Designing a nanobody against a Caulobacter DUF4214 protein

We begin with a glutamate. It sits on a helix of our target, a DUF4214 domain-containing protein from an unclassified Caulobacter, and offers a charged hydrogen-bond acceptor right beside a hydrophobic patch. Every structure and binding effect we discuss here comes from computation, and none from measurement.

The target sequence: MTAGDRFIQSAPLKARFRDAHERRAYQRALEVARRIVDDPSLLEKGRAFLDRFVKDDPRQRRGYALWIETLRLEPEQVVRLLIADDEQGAFLRETAPVFTTISPDMARQLTSRSA

The starting nanobody: QVQLQESGGGLVQAGGSLRLSCAASGRGPFIFGMGWFRQAPGKEREFVAAITWIAGTTNYADSVKGRFTISRDNAKNTVYLQMNSLKPEDTAVYYCAADFIGSGGLESDYWGQGTQVTVSS

Here is the predicted structure of the unmutated complex.
Amino acid sequence: MTAGDRFIQSAPLKARFRDAHERRAYQRALEVARRIVDDPSLLEKGRAFLDRFVKDDPRQRRGYALWIETLRLEPEQVVRLLIADDEQGAFLRETAPVFTTISPDMARQLTSRSA
Amino acid sequence: QVQLQESGGGLVQAGGSLRLSCAASGRGPFIFGMGWFRQAPGKEREFVAAITWIAGTTNYADSVKGRFTISRDNAKNTVYLQMNSLKPEDTAVYYCAADFIGSGGLESDYWGQGTQVTVSS
């Protein structure tokens, strides 16, 4: 069992969803969080994404403002915010930069299992 | 509607201290950050200090570094400005400002009505 697996098992997780789309998006975020706990260097890929795609675009900079600030935190704090069951967590999940690739099949597997 | 309410202004002698407060209220705001600007008579409004809500990242104007300290209480949606070693040049109306995160991202340019700070020599 990896550190990421232990983090997900112990975290207070979102349990209620408006629809299947929201549930699948949350399951993808859980896998992203698990991978970041196992490999914090994935946060650097997210920072590189932001540096490349938003640096000269005021609209993109405004849309990613929360992520730019959130990526100043320690990795464990970042992942806790990403999976939090609140408005801030939902906004972070909807606007997340690319940290790693989650296949559609993996996302479906996560949805069908309890954890 | 969002409301920003400043307090703590007043008259103080040079070398003295004041603590300003600004509380955000109204719709349940999702605050990105808060800060302070000031405007002396006949001058343009100038930046003083700001703090972000998540990471607590602070910024200060050079003219106040080492004398002023900004802090926040996230539970109360409140920002504070501790002003020490006050000088007559600090005399101004101090305005609270806030940025929020809404459905379209960062929303800026929310302002309080101002509180007067007067520093006598």
């Amino acid at each position: 069992m990896t550190a990421g697996d232990r983090f997900i098992q112990s975290a207070p997780l979102k349990a209620r969803f408006r629809d299947a789309h929201e549930r699948r998006a949350y399951q993808r975020a859980l896998e992203v969080a698990r991978r970041i706990v196992d490999d914090p260097s994935l946060l650097e890929k997210g920072r590189a994404f932001l540096d490349r795609f938003v640096k000269d675009d005021p609209r993109q900079r405004r849309g990613y403002a929360l992520w730019i600030e959130t990526l100043r935190l320690e990795p464990e704090q970042v992942v806790r915010l990403l999976i939090a069951d609140d408005e801030q967590g939902a906004f972070l999940r909807e606007t997340a930069p690319v940290f790693t690739t989650i296949s559609p099949d993996m996302a479906r597997q996560l949805t069908s299992r309890s954890a | 509607q969002v409301q920003l309410q400043e307090s703590g202004g007043g008259l103080v002698q040079a070398g003295g201290s004041l603590r300003l407060s600004c509380a955000a209220s109204g719709r349940g705001p999702f605050i990105f950050g808060m800060g302070w600007f000031r405007q002396a008579p006949g001058k343009e409004r100038e930046f003083v200090a700001a703090i972000t809500w998540i990471a607590g990242t602070t910024n200060y104007a050079d003219s106040v570094k080492g004398r002023f300290t900004i802090s926040r209480d996230n539970a109360k949606n409140t920002v504070y400005l501790q002003m020490n070693s006050l000088k007559p040049e600090d005399t101004a109306v101090y305005y609270c400002a806030a940025d929020f995160i809404g459905s379209g991202g960062l929303e800026s340019d929310y302002w309080g009505q101002g509180t007067q700070v007067t520093v006598s020599s």

Numbering runs sequentially along each chain, without an antibody scheme. Our glutamate is the target's Glu69. From the nanobody's CDR2, Thr52, Thr57 and the backbone of Ala55 hydrogen-bond to it, while Ile54 lies against the target's Leu66, Leu73 and Gln88. CDR1 brings Phe30 and Phe32 to Leu66, and in CDR3, Ile101 meets the target's Phe91. All mutations are in the nanobody, each made on the running best.

1. With T57W and I101Y, predicted affinity decreases sharply. Thr57 had hydrogen-bonded to the target's Glu69 and Arg72, and Ile101 had touched Phe91; now no reliable complex emerges. A bulky indole is probably a poor substitute for a small hydroxyl between two charges, but this variant cannot separate the mutations.

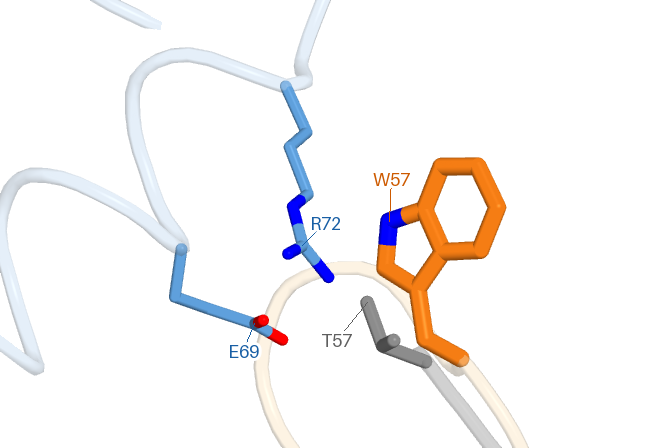
T57W near Glu69 and Arg72, with the old side chain gray, the new one orange and target residues blue. In every panel, a dashed line is a polar contact in that particular model; the description keeps to bonds found in a majority of the models.

2. The variant carrying T52R and T57N is far inferior by the score. Both threonines had hydrogen-bonded to the target's Glu69, and without them the binding mode is uncertain. Arginine offers a complementary charge and asparagine remains polar, so this pocket may depend more on the reach and placement of its donors.

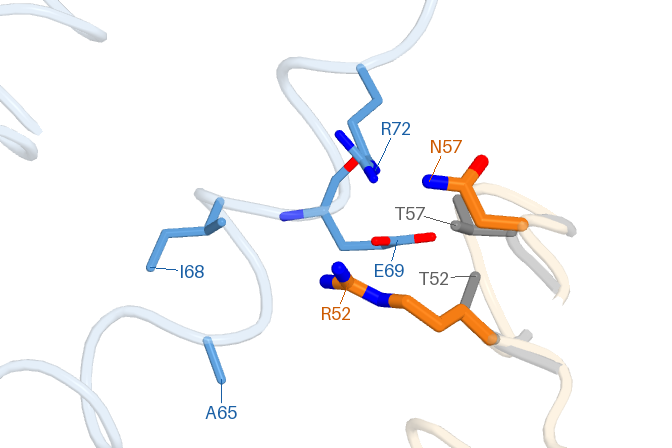
T52R and T57N, overlaid on the earlier pose, near Glu69 and Arg72.

3. Combine F30T with T57K, and we expect a much weaker binder, with no dependable placement. Threonine is too small to span the target's Leu66, Gln88 and Phe91 as Phe30 did. Lysine replaces a hydrogen-bonding hydroxyl with a positive charge near Arg72. Either could be responsible.

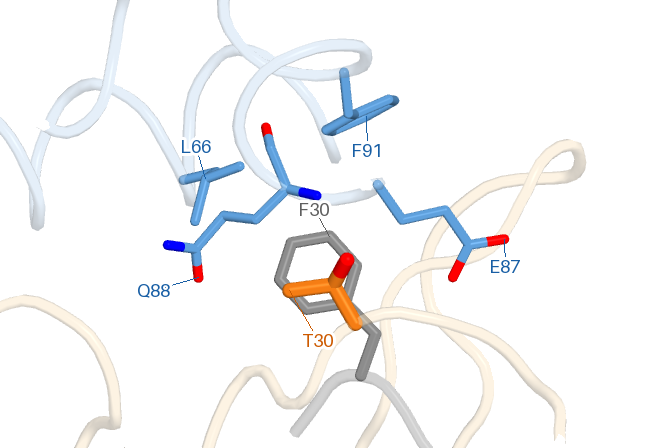
F30T beside Leu66, Glu87, Gln88 and Phe91.

4. F100V with I101Y, both in CDR3, increases predicted affinity greatly and becomes the running best. Where Ile101 reached only the target's Phe91, Tyr101 lies against Arg62, Leu66 and Phe91 and hydrogen-bonds to the Arg62 backbone. A ring with a polar tip suits that mixed surface. Position 100 makes no lasting contact before or after, though valine could help indirectly. The same tyrosine appeared in variant 1, which casts suspicion on T57W there.

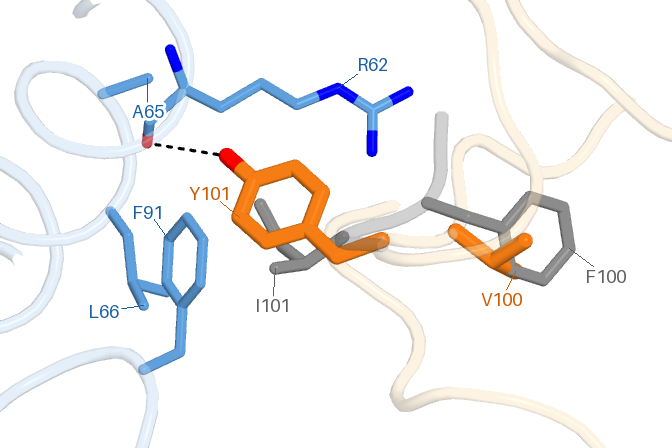
I101Y and F100V, shown with Arg62, Ala65, Leu66 and Phe91.

5. Next come F30W and Y101D, and the result is markedly inferior by the score. Trp30 keeps all the target partners of Phe30: Leu66, Glu87, Gln88 and Phe91. Asp101, however, only grazes Arg62, giving up the tyrosine's hydrogen bond and hydrophobic contacts. That loss is the likelier cause, although tryptophan is not tested alone.

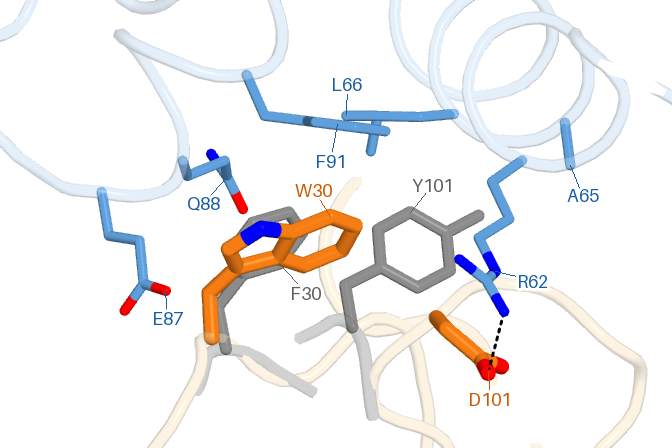
F30W and Y101D near Arg62, Leu66, Gln88 and Phe91.

6. F30L plus G56S is expected to be a far weaker binder. Leu30 retains the target's Gln88 and Phe91 but loses Leu66 and Glu87, suggesting that a branched chain covers less than a flat ring. Ser56 drops the glycine's faint contact with Glu69 and may strain CDR2. The nanobody's Ile54 gains a contact with Thr70, apparently too little to compensate.

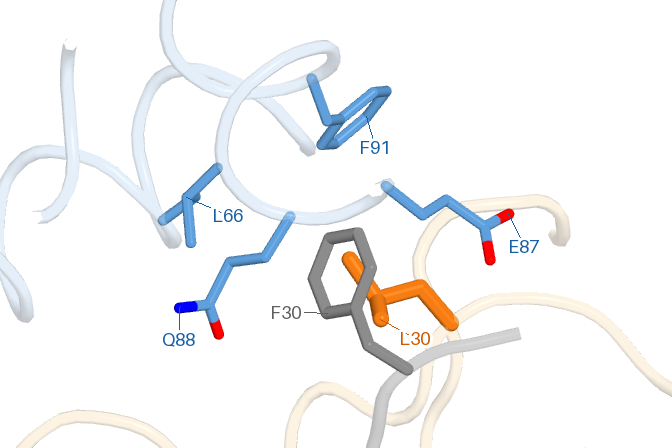
F30L beside Leu66, Glu87, Gln88 and Phe91.

7. For F30Q with G104A, predicted affinity decreases steeply, and the nanobody finds no convincing position. Glutamine puts a polar amide where a ring had covered the target's Leu66 and Phe91. Gly104 had only brushed Arg62, but an added methyl could restrict the shape of CDR3.

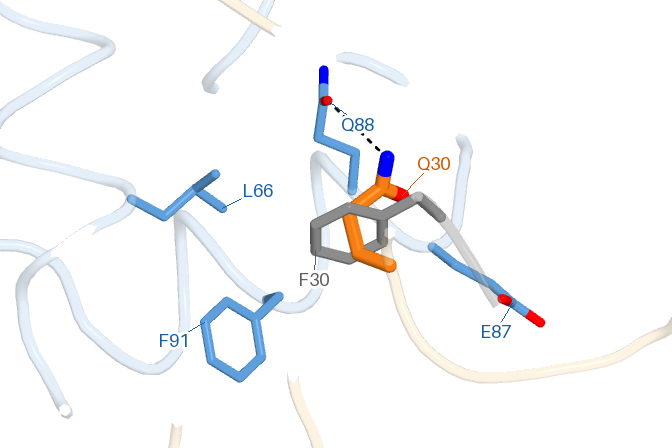
F30Q with Leu66, Glu87, Gln88 and Phe91 drawn.

8. P29T and I54W give a variant that is far inferior by the score and cannot be placed with confidence. Pro29 had scarcely met the target's Glu87, whereas Ile54 had nestled among Leu66, Leu73, Leu81 and Gln88. Tryptophan may simply be too large for that leucine-lined hollow, though the proline change could contribute.

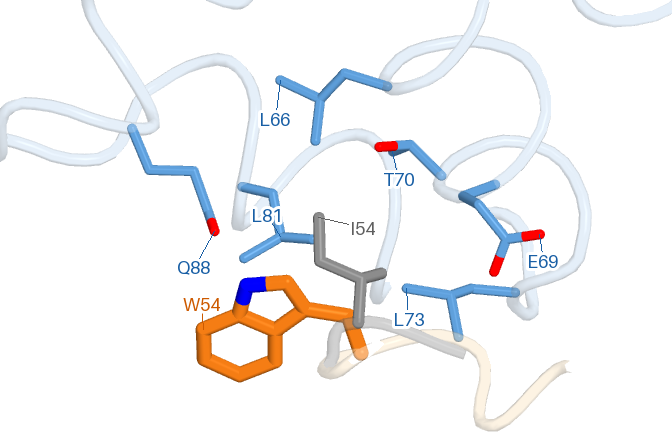
I54W, overlaid on the earlier pose, among Leu66, Leu73, Leu81 and Gln88.

9. Pairing F30Q with G102D, we expect a much weaker binder. Gln30 merely skims the target's Glu87 and Gln88, abandoning Leu66 and Phe91, and the nanobody's Tyr101 also loses Phe91. Asp102 forms no salt bridge with Arg62 and forfeits even the glycine's light touch there. Uncovering the hydrophobic patch is a plausible explanation.

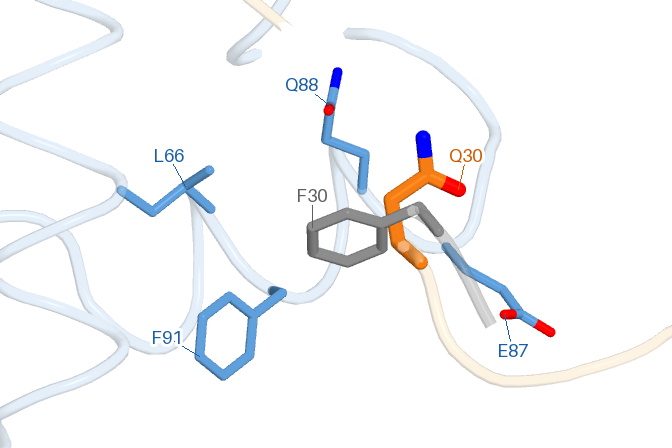
F30Q near Leu66, Glu87, Gln88 and Phe91.

10. F30Q returns with G105D, and predicted affinity decreases heavily, leaving no trustworthy complex. Besides removing the Phe30 ring, this variant alters a glycine whose backbone had hydrogen-bonded to the target's Arg62. Aspartate might attract arginine, but it also narrows the backbone angles available. Glutamine at position 30 has now fared badly with three different partners, making it a likely culprit.

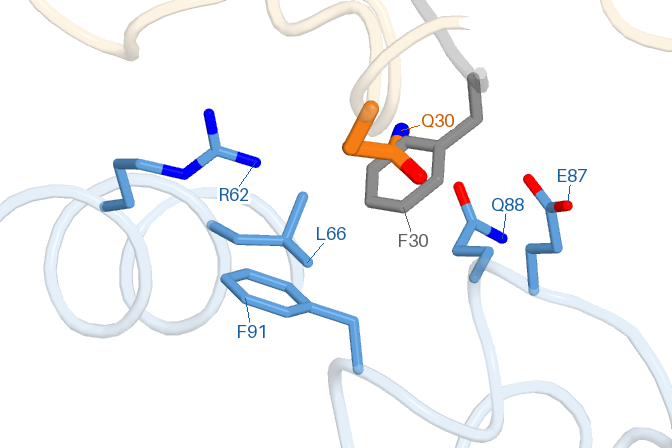
F30Q, shown with Arg62, Leu66, Gln88 and Phe91.

11. A55M together with Y101Q is considerably inferior by the score, and its orientation is unresolved. Ala55 had sat snugly against the target's Glu69 and Arg72, where methionine may lack room. Gln101 can still form hydrogen bonds, but it has no ring to lay across Leu66 and Phe91.

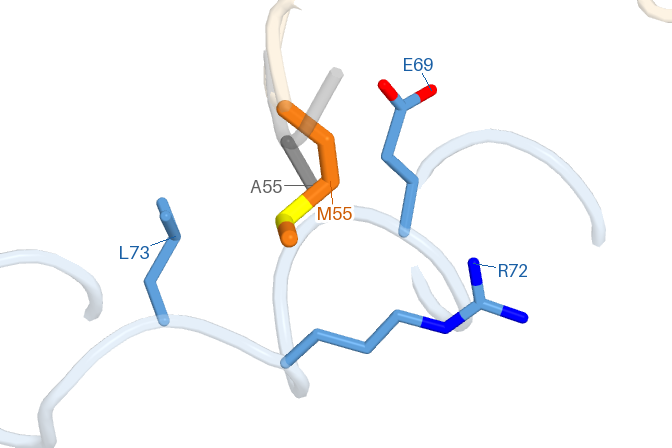
A55M beside Glu69, Arg72 and Leu73.

12. T52S and Y101L look conservative, yet the variant is expected to be a far weaker binder, with no well-defined complex. Serine keeps the hydroxyl that bonded to the target's Glu69 but lacks the methyl that may help position it. Leucine stays hydrophobic but cannot make the tyrosine's side-chain hydrogen bond. We cannot say which matters more.

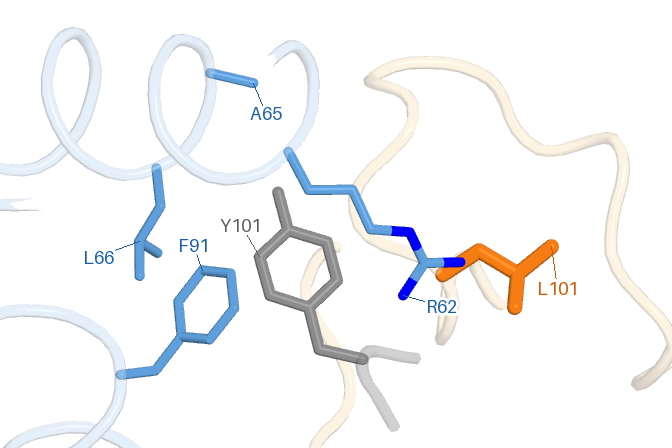
Y101L, overlaid on the earlier pose, near Arg62, Leu66 and Phe91.

13. With P29G and S108Y, predicted affinity increases, and both mutations enter the running best. Pro29 had only grazed the target's Glu87; Gly29 makes a backbone hydrogen bond to it. Replacing proline frees a backbone NH, and glycine's flexibility may let CDR1 use it. Position 108 stays clear of the target as either residue, so the contacts do not reveal its share.

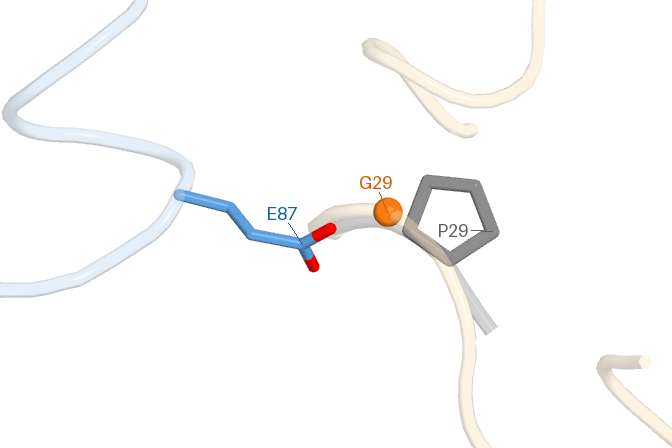
P29G next to Glu87.

14. Now take F32W with I54L: the variant is far inferior by the score, and no credible binding mode appears. Phe32 had rested on the target's Ala65, Leu66 and Glu69, where a larger ring could crowd the helix. Leucine matches isoleucine in size but branches differently, which may matter against Leu66, Leu73 and Leu81. Neither mutation is isolated.

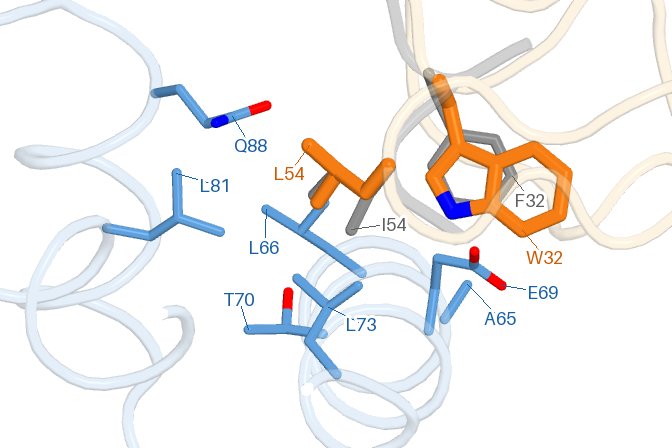
F32W and I54L near Ala65, Leu66, Glu69, Leu73 and Leu81.

15. G33S with L106G is expected to be a stronger binder, and we carry it forward as the running best. Leu106 had made only glancing contact with the target's Arg62, while Gly106 hydrogen-bonds to it through the backbone. Shedding the side chain may let CDR3 wrap closer around the arginine. Position 33 has no persistent target contact either way, and its contribution is unknown.

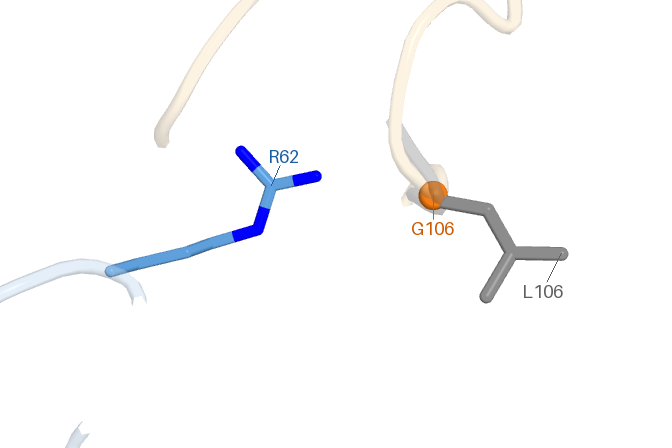
L106G next to Arg62.

16. Predicted affinity decreases strongly for Y101D with G106P. Asp101 keeps only the target's Phe91, losing Leu66 and Arg62. Pro106 loses the glycine's hydrogen bond to Arg62, perhaps because its ring forces a different loop shape. Over in CDR2, Thr57 also lets go of Arg72, so the disturbance seems to spread.

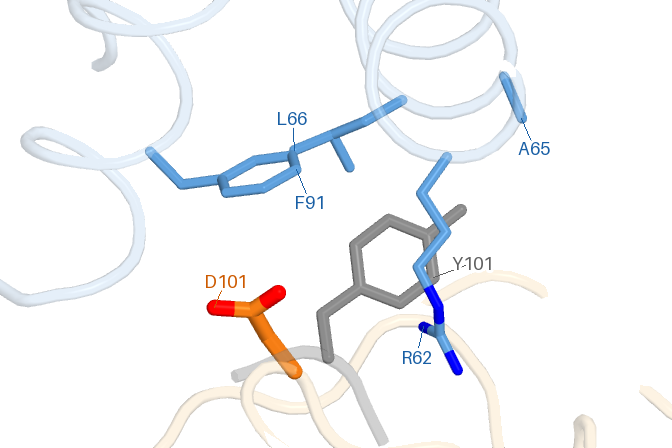
Y101D near Arg62, Ala65, Leu66 and Phe91.

17. Y101D, this time with E107P, is substantially inferior by the score. Asp101 hardly reaches the target's Arg62, and Pro107 loses the glutamate's marginal contacts with Arg61 and Arg62. The nanobody's Gly106 drops its hydrogen bond, and Phe32 leaves Glu69. In all three variants containing Asp101, a negative charge appears unable to replace the ring.

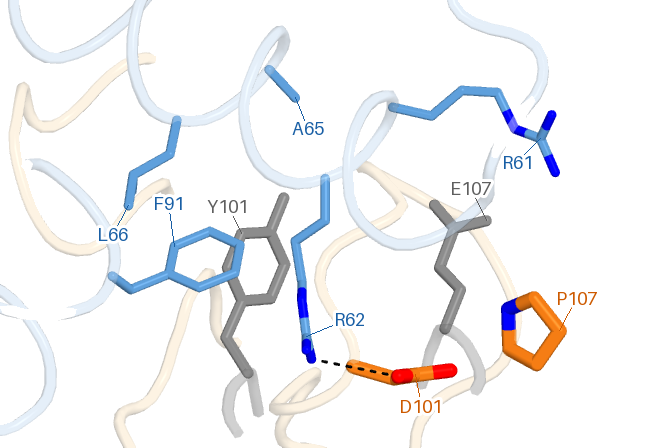
Y101D and E107P near Arg61, Arg62, Leu66 and Phe91.

18. We expect a much weaker binder from T52H and D99Y, which yield no reliable arrangement. This pair changes two polar anchors: Thr52 had hydrogen-bonded to the target's Glu69, and Asp99, in CDR3, had formed a salt bridge with Arg62. Histidine may be too bulky for the first role, and neutral tyrosine cannot fill the second.

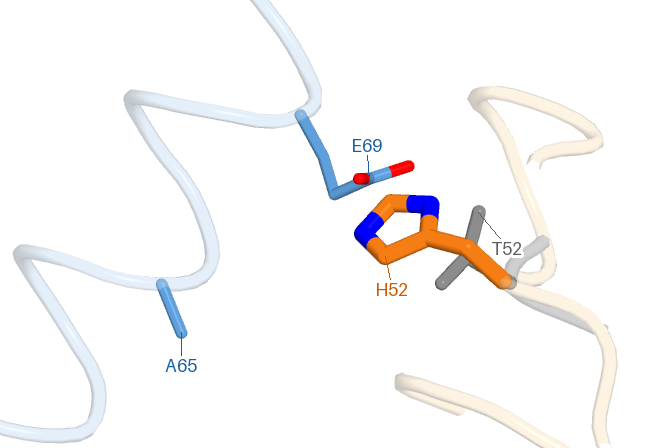
T52H, overlaid on the earlier pose, beside Ala65 and Glu69.

19. T52Y with Y101V brings a large decrease in predicted affinity. Tyr52 still touches the target's Glu69 but no longer hydrogen-bonds to it. Val101 meets Arg62 and Phe91, yet loses Leu66 and the hydrogen bond to the Arg62 backbone. The nanobody's Phe32 leaves Glu69 while Ile54 gains Thr70. Mere contact seems a poor exchange for two hydrogen bonds.

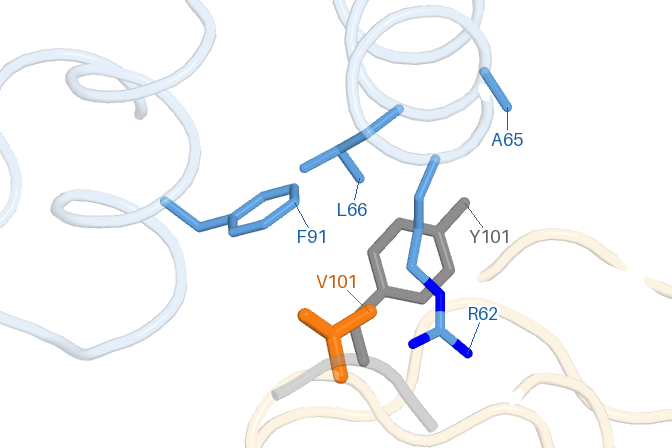
Y101V near Arg62, Ala65, Leu66 and Phe91.

The best design overall is variant 15, which carries P29G, G33S, F100V, I101Y, L106G and S108Y. Its interface is modelled with confidence, and it is expected to be a much stronger binder than the starting nanobody.

Its sequence: QVQLQESGGGLVQAGGSLRLSCAASGRGGFIFSMGWFRQAPGKEREFVAAITWIAGTTNYADSVKGRFTISRDNAKNTVYLQMNSLKPEDTAVYYCAADVYGSGGGEYDYWGQGTQVTVSS

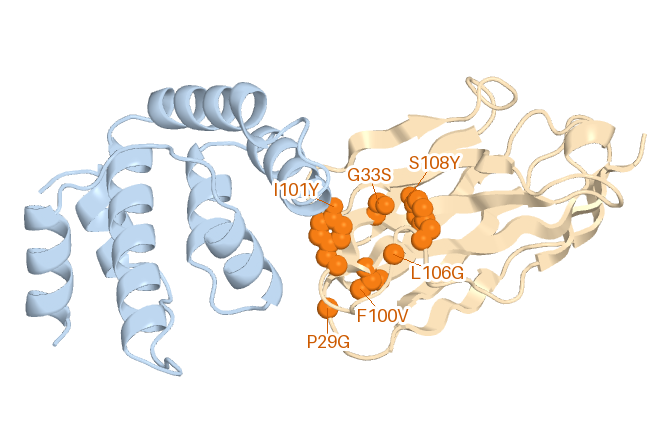
The final complex, with the target pale blue, the nanobody pale orange and side chains that differ from the start as orange spheres.

So what does this target want? Mutations came in pairs, so our assignments are inferences. Around the target's Glu69 and Arg72, the predictions favor compact residues: threonine hydroxyls at nanobody positions 52 and 57, and alanine at 55. Over the target's Leu66 and its neighbors, they favor fitted hydrophobic shapes: Phe30, Phe32 and Ile54. Position 101 is best served by tyrosine, which covers Leu66 and Phe91 while hydrogen-bonding to the Arg62 backbone. That arginine also takes a salt bridge from the nanobody's Asp99 and backbone hydrogen bonds from Gly105 and Gly106, much as the target's Glu87 engages Gly29.

The predictions argue against bulky or long side chains in CDR2, small or polar replacements for the rings at 30 and 101, and prolines in the CDR3 stretch beside Arg62. They favor a binder that covers the hydrophobic center with rings and meets the surrounding charges with short side chains and flexible backbone.